Interviewer: The target is a DUF2271 domain-containing protein from Thalassotalea, possibly just one domain of it.

Target sequence: MCKLLAIASLVITASAYAQSPLQLEIAIPRLQVAEYHKPYVAVWLEDQKRNTTQIAVWYDIEMENGKGEEWLADLRQWWRRGGRKLEMPIDGITGATKGPGSHIITLELASLLKNQRSGEYKIRVEASREVGGRELLQIPITLPIKSKDLPISVAGKRELDHITLTIKE

Starting minibinder: SLEEMAREIAELEARLDEMDDELDDLQDEYFAAERSSGGSAEEAERLAARIEALQDRYDALQRELTRAKKNYYNQ

In silico complex, binder last:
Amino acid sequence: MCKLLAIASLVITASAYAQSPLQLEIAIPRLQVAEYHKPYVAVWLEDQKRNTTQIAVWYDIEMENGKGEEWLADLRQWWRRGGRKLEMPIDGITGATKGPGSHIITLELASLLKNQRSGEYKIRVEASREVGGRELLQIPITLPIKSKDLPISVAGKRELDHITLTIKE
Amino acid sequence: SLEEMAREIAELEARLDEMDDELDDLQDEYFAAERSSGGSAEEAERLAARIEALQDRYDALQRELTRAKKNYYNQ
């Protein structure tokens, strides 16, 4: 009984560490403006040396002749941190812009970081809206993530309502 | 002139890029101070105040960049 419980605890801990994906909620506000455009959004992970791992890029991917790519540089931090060197589109990363509301991204950190198990990281979310503003939010995390440290929510000022990191159950 | 507008945009972008790096460094210092069990609450509070002040200046400069770009592309 005790050995089985200890094994079950170890398996649960190992399973939680290796198998428990995170969810990132990105809440895009409904703005009352004369000319509304859905924001471009980039989501990426940074380590302490500012190496980046791309997670998502929402832009006008369906505009003719790749014209939607012309505004990607307005995601200024993302662009400078490597976005400008990427060839668009990228399967699994790029997609269309999203309207107001909550949007969920599932994060598999083990896959994203090729099983790097520890360290300090930032999840960064940058939004830029045509004829509008720009905003960058971030959630610092320490790997390995402990469930007691979540959820983490960060409020925005205008272009993003908030972002929230949780453990997917 | 278009050349003067383009120069203004480039200068604003360069200043914003520098402030982005400064903000990143300050935010890293802030989180390190918060996580230390022996860390100074005074240092964390001071860093938070510096971050807020720099973020406000950044936001103002970003609005200038947006206006400058609108003027440039309306030619």

Designer: All structures and binding outcomes here are computed, not measured.

Interviewer: The first mutant swaps binder lysine 70 to glutamine. The lysine rests against the target's Val131. Would binding stay the same?

Designer: Yes, predicted binding is about the same. Gln70 makes no lasting contact, so that touch seems dispensable. We keep the starting sequence as the working design.

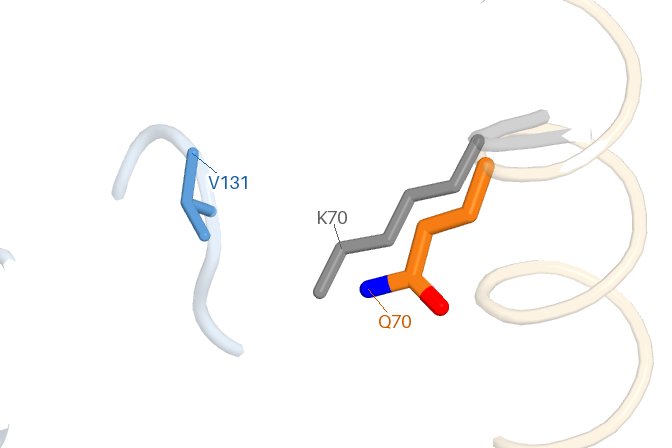
Lysine 70 to glutamine near Val131, with the old side chain gray, the new one orange and target residues blue. These views use one predicted model apiece and draw its polar contacts as dashes; some don't hold up in repeat predictions, and the text doesn't count them.

Interviewer: Should I prioritize aspartate 21 to lysine, aspartate 24 to glutamate and phenylalanine 31 to glycine together? On the target, Asp21 pairs with Arg80 and Arg81, Asp24 with Arg81 and Arg124, and Phe31 lies on Pro140.

Designer: No, predicted binding falls, and the binder has no reliable placement. Lysine facing arginines may be repelled, but the three effects can't be separated.

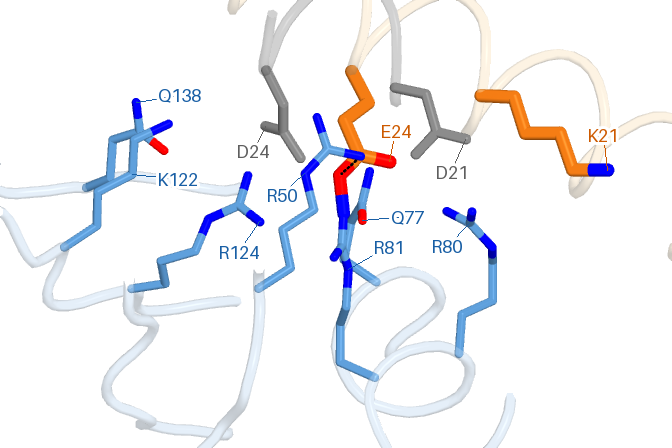
Aspartate 21 to lysine and aspartate 24 to glutamate, near target Arg80, Arg81 and Arg124.

Interviewer: Tell me if aspartate 28 to glutamate compromises binding. The aspartate forms a salt bridge with target Lys122.

Designer: Yes, binding is predicted to suffer, and the docking becomes uncertain. The charge is unchanged, so side-chain length may matter here.

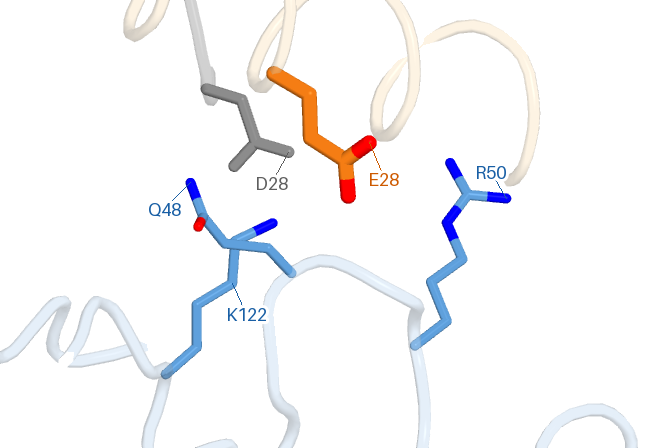
Aspartate 28 to glutamate beside target Lys122.

Interviewer: Gln55, on the binder's second helix, grazes target Lys157. With only glutamine 55 to glutamate, would binding hold steady?

Designer: No, it is predicted to decrease, with no dependable binding position. An acid near lysine looks attractive, so the contacts don't explain this.

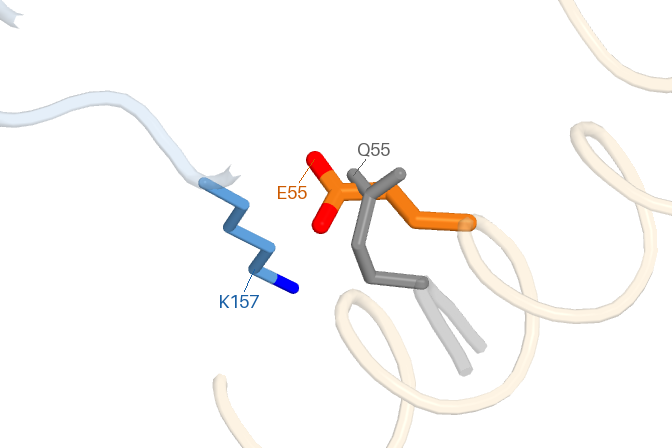
Glutamine 55 to glutamate near target Lys157.

Interviewer: Should I prioritize phenylalanine 31 to threonine, replacing the ring on target Pro140?

Designer: No particular reason; predicted binding hardly changes. Thr31 makes no steady contact, suggesting the ring contributes little.

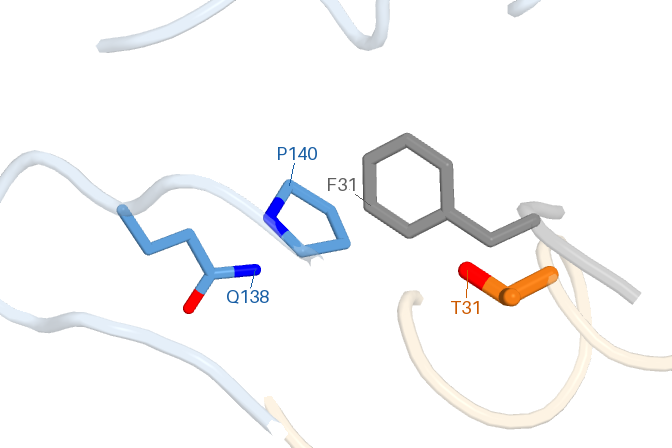
Phenylalanine 31 to threonine near target Gln138 and Pro140.

Interviewer: Do aspartate 20 to asparagine, aspartate 24 to leucine and aspartate 28 to isoleucine compromise binding? These acids pair with target Arg76, Arg81 and Arg124, and Lys122, respectively.

Designer: Yes, predicted binding weakens and the arrangement is unclear. Removing three acids from a positive surface may cost too much, though no single swap can be blamed.

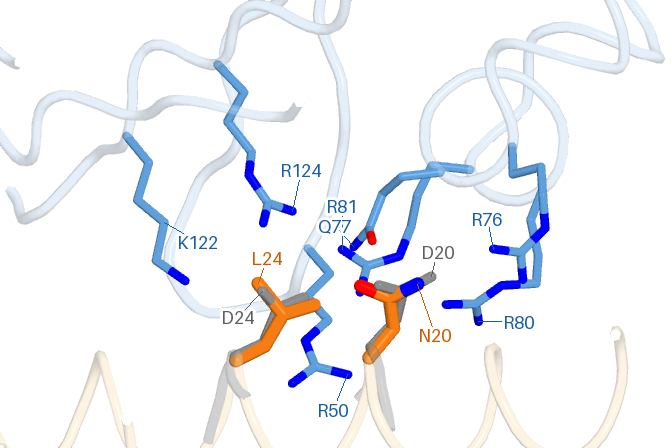
Aspartate 20 to asparagine and aspartate 24 to leucine, overlaid on the earlier pose near target Arg76, Arg81 and Arg124.

Interviewer: Binder Thr66 brushes target Gly132. Would threonine 66 to isoleucine leave binding the same?

Designer: Yes, roughly, in the prediction. Ile66 settles against target Gly133, apparently gaining too little to matter.

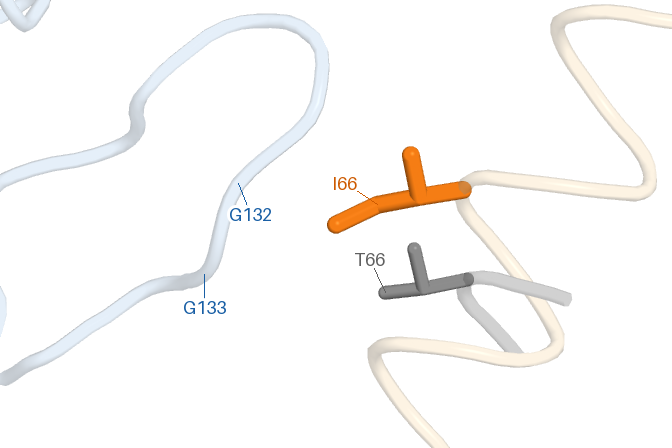
Threonine 66 to isoleucine beside target Gly132 and Gly133.

Interviewer: Is glutamine 27 to methionine worth prioritizing? The glutamine hydrogen-bonds to target Gln138.

Designer: No, expected binding drops, and no convincing complex emerges. Methionine cannot replace that hydrogen bond, which may be why.

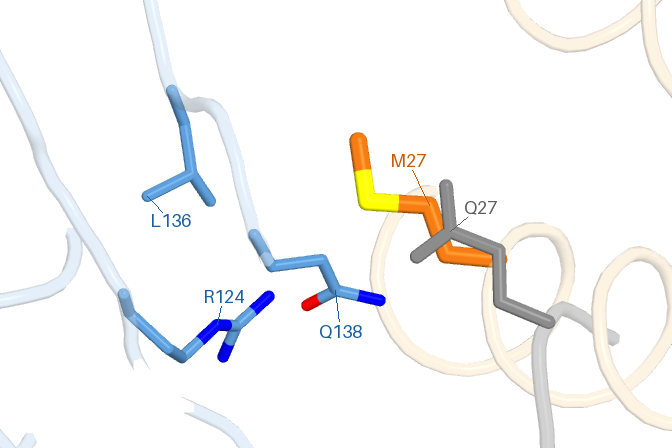
Glutamine 27 to methionine near target Leu136 and Gln138.

Interviewer: Tell me if arginine 35 to glutamate compromises binding. The arginine pairs with target Glu120.

Designer: Yes, predicted binding is compromised and the placement is doubtful. The swap probably turns attraction into repulsion.

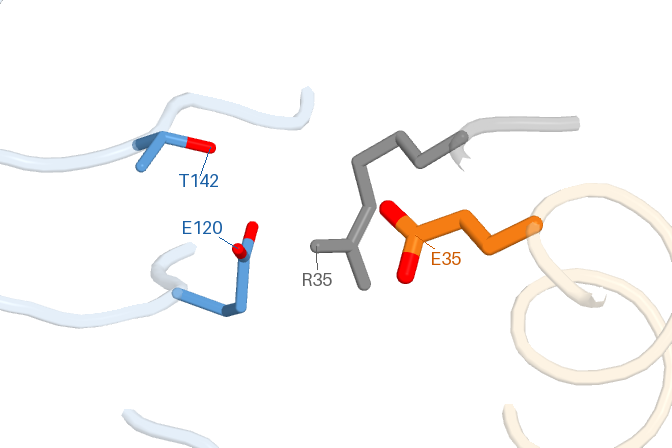
Arginine 35 to glutamate near target Glu120.

Interviewer: Take aspartate 21 to glycine, aspartate 24 to phenylalanine and leucine 65 to methionine. The acids engage target Arg80, Arg81 and Arg124, while the leucine skims Arg76. Would binding stay the same?

Designer: No, it is predicted to decline, without a trustworthy pose. Lost salt bridges or a glycine-loosened helix could be responsible. The working design is still the starting one.

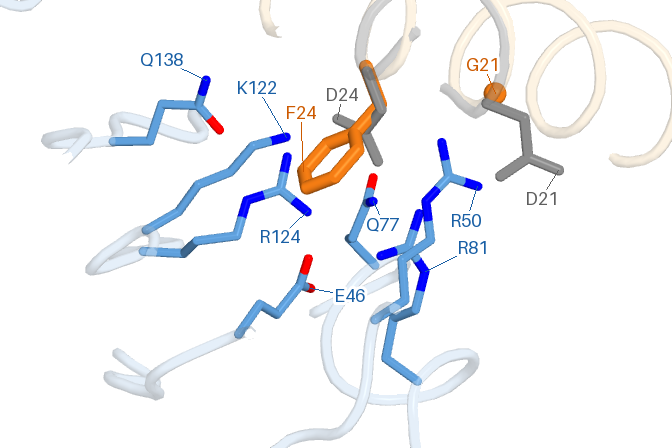
Aspartate 21 to glycine and aspartate 24 to phenylalanine, overlaid on the earlier pose near target Arg81 and Arg124.

Interviewer: Should I prioritize aspartate 20 to leucine? This first-helix acid pairs with target Arg76 and touches Gln77.

Designer: Yes, predicted binding rises greatly, and this becomes the working design. Leu20 nestles against the target's Arg76, Gln77 and Arg80, whose hydrocarbon stems probably suit a nonpolar partner. The binder shifts, forming salt bridges from its Glu13 to target Arg76 and its Glu52 to target Arg158, though Asp21 lets go of target Arg81.

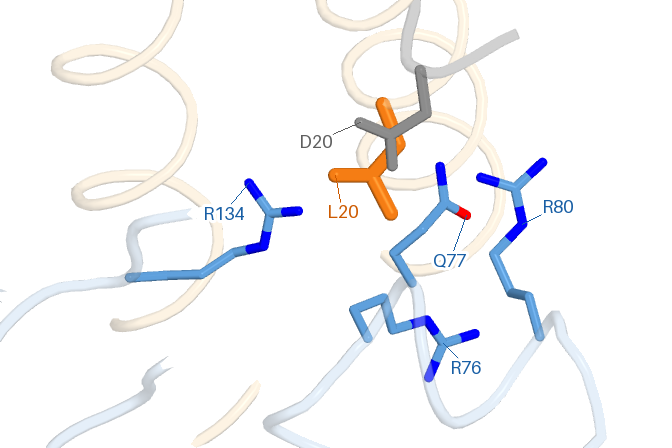
Aspartate 20 to leucine among target Arg76, Gln77 and Arg80.

Interviewer: Do glutamate 13 to arginine, glutamine 27 to tyrosine and tyrosine 30 to glutamate compromise binding? Glu13 pairs with target Arg76, Gln27 now hydrogen-bonds to the target backbone at Leu136, and Tyr30 has no regular partner.

Designer: Yes, predicted binding falls sharply, so we drop them. Arg13 pairs with target Asp74 but crowds the like-charged Arg76. Tyr27 lies on target Gln138, and Glu30 stays free. The binder moves and loses its contacts with target Arg158. The charge reversal is a plausible cause, but it isn't isolated.

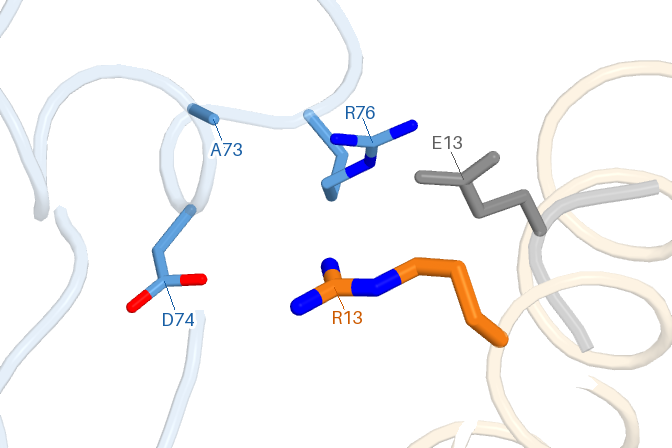
Glutamate 13 to arginine near target Asp74 and Arg76.

Interviewer: Binder Asp24 hydrogen-bonds to target Gln77 and pairs with Arg81 and Arg124. If aspartate 24 to glutamate were the only difference, would binding remain the same?

Designer: No, it is predicted to increase, so the working design takes it. Glu24 gives up Arg81, keeps Arg124 and adds packing against Gln77, probably through its extra length. This swap appeared in an earlier, weaker mutant, but alongside two others and without Leu20.

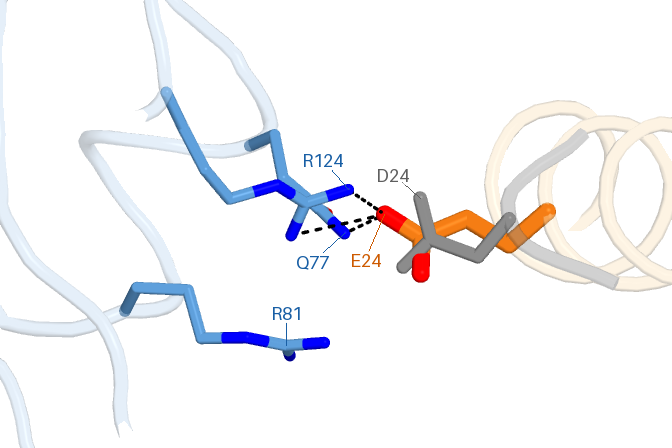
Aspartate 24 to glutamate near target Gln77, Arg81 and Arg124.

Interviewer: Should I prioritize aspartate 59 to asparagine with threonine 66 to serine? Asp59 touches target Gly133, bonds to the Arg134 backbone and pairs with Arg158. Thr66 now leans on target Trp71.

Designer: Yes, predicted binding rises, and both join the working design. Asn59 keeps those contacts except the salt bridge. Ser66 hydrogen-bonds to the target backbone at Val131, and binder Gln62 gains backbone bonds to target Gly132 and Gly133. A closer fit to this stretch may explain the pair's gain.

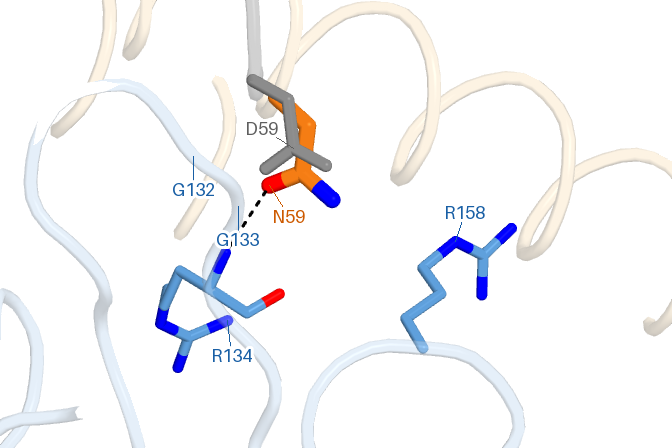
Aspartate 59 to asparagine near target Gly133, Arg134 and Arg158.

Interviewer: Tell me if glutamine 62 to phenylalanine, lysine 70 to glutamine and tyrosine 73 to leucine compromise binding. On the target, Gln62 bonds to Ser128 and those glycines, Lys70 pairs with Glu35 and Glu130, and Tyr73 contacts Glu70 and Trp71.

Designer: They don't; they are predicted to strengthen it, and we keep all three. Phe62 spreads across the target's Asp74, Ser128, Gly132, Gly133 and Arg134. Gln70 hydrogen-bonds to target Glu35 and Glu130, while Leu73 still covers target Glu70 and Trp71. Glycines leave room for a ring, which may help, but the credit belongs to the set.

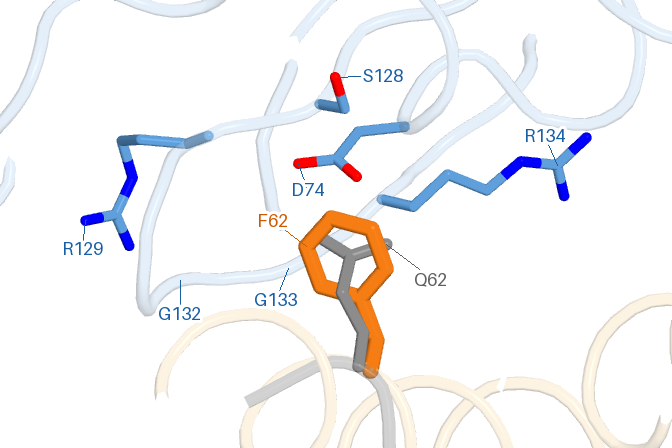
Glutamine 62 to phenylalanine against target Asp74, Ser128, Gly132, Gly133 and Arg134.

Interviewer: Which design is best overall?

Designer: That last mutant, predicted to bind far better than the start: SLEEMAREIAELEARLDEMLDELEDLQDEYFAAERSSGGSAEEAERLAARIEALQDRYNALFRELSRAKQNYLNQ

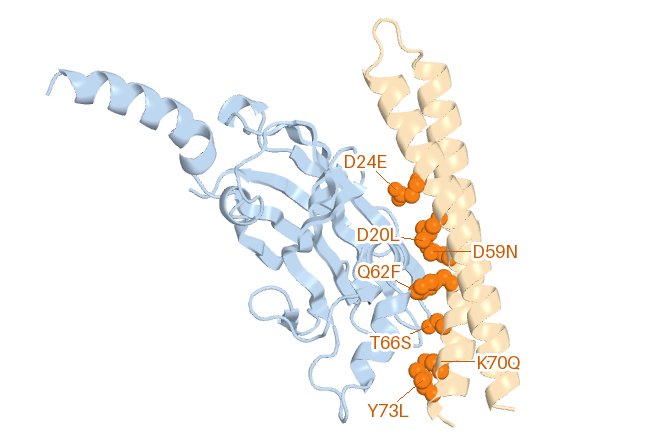
The final complex, with the target pale blue, the binder pale orange and changed side chains as orange spheres.

Interviewer: What does this target want from a binder?

Designer: On the first helix, the predictions favor leucine at 20 against the target's Arg76, Gln77 and Arg80, surrounded by acids. Binder Glu13, Asp17 and Asp21 serve those arginines, Glu24 reaches target Arg124, and the shorter Asp28 meets target Lys122.

On the second helix, they favor acids at 52 and 56 facing target Arg158. Asn59, Phe62 and Ser66 follow the target from Val131 to Arg134, with Gln70 and Leu73 on target Trp71, though these five were favored only in groups.

They argue against positive charges facing the target's arginines, stripping several acids at once, methionine at 27, and glutamate at 28, 35 or 55.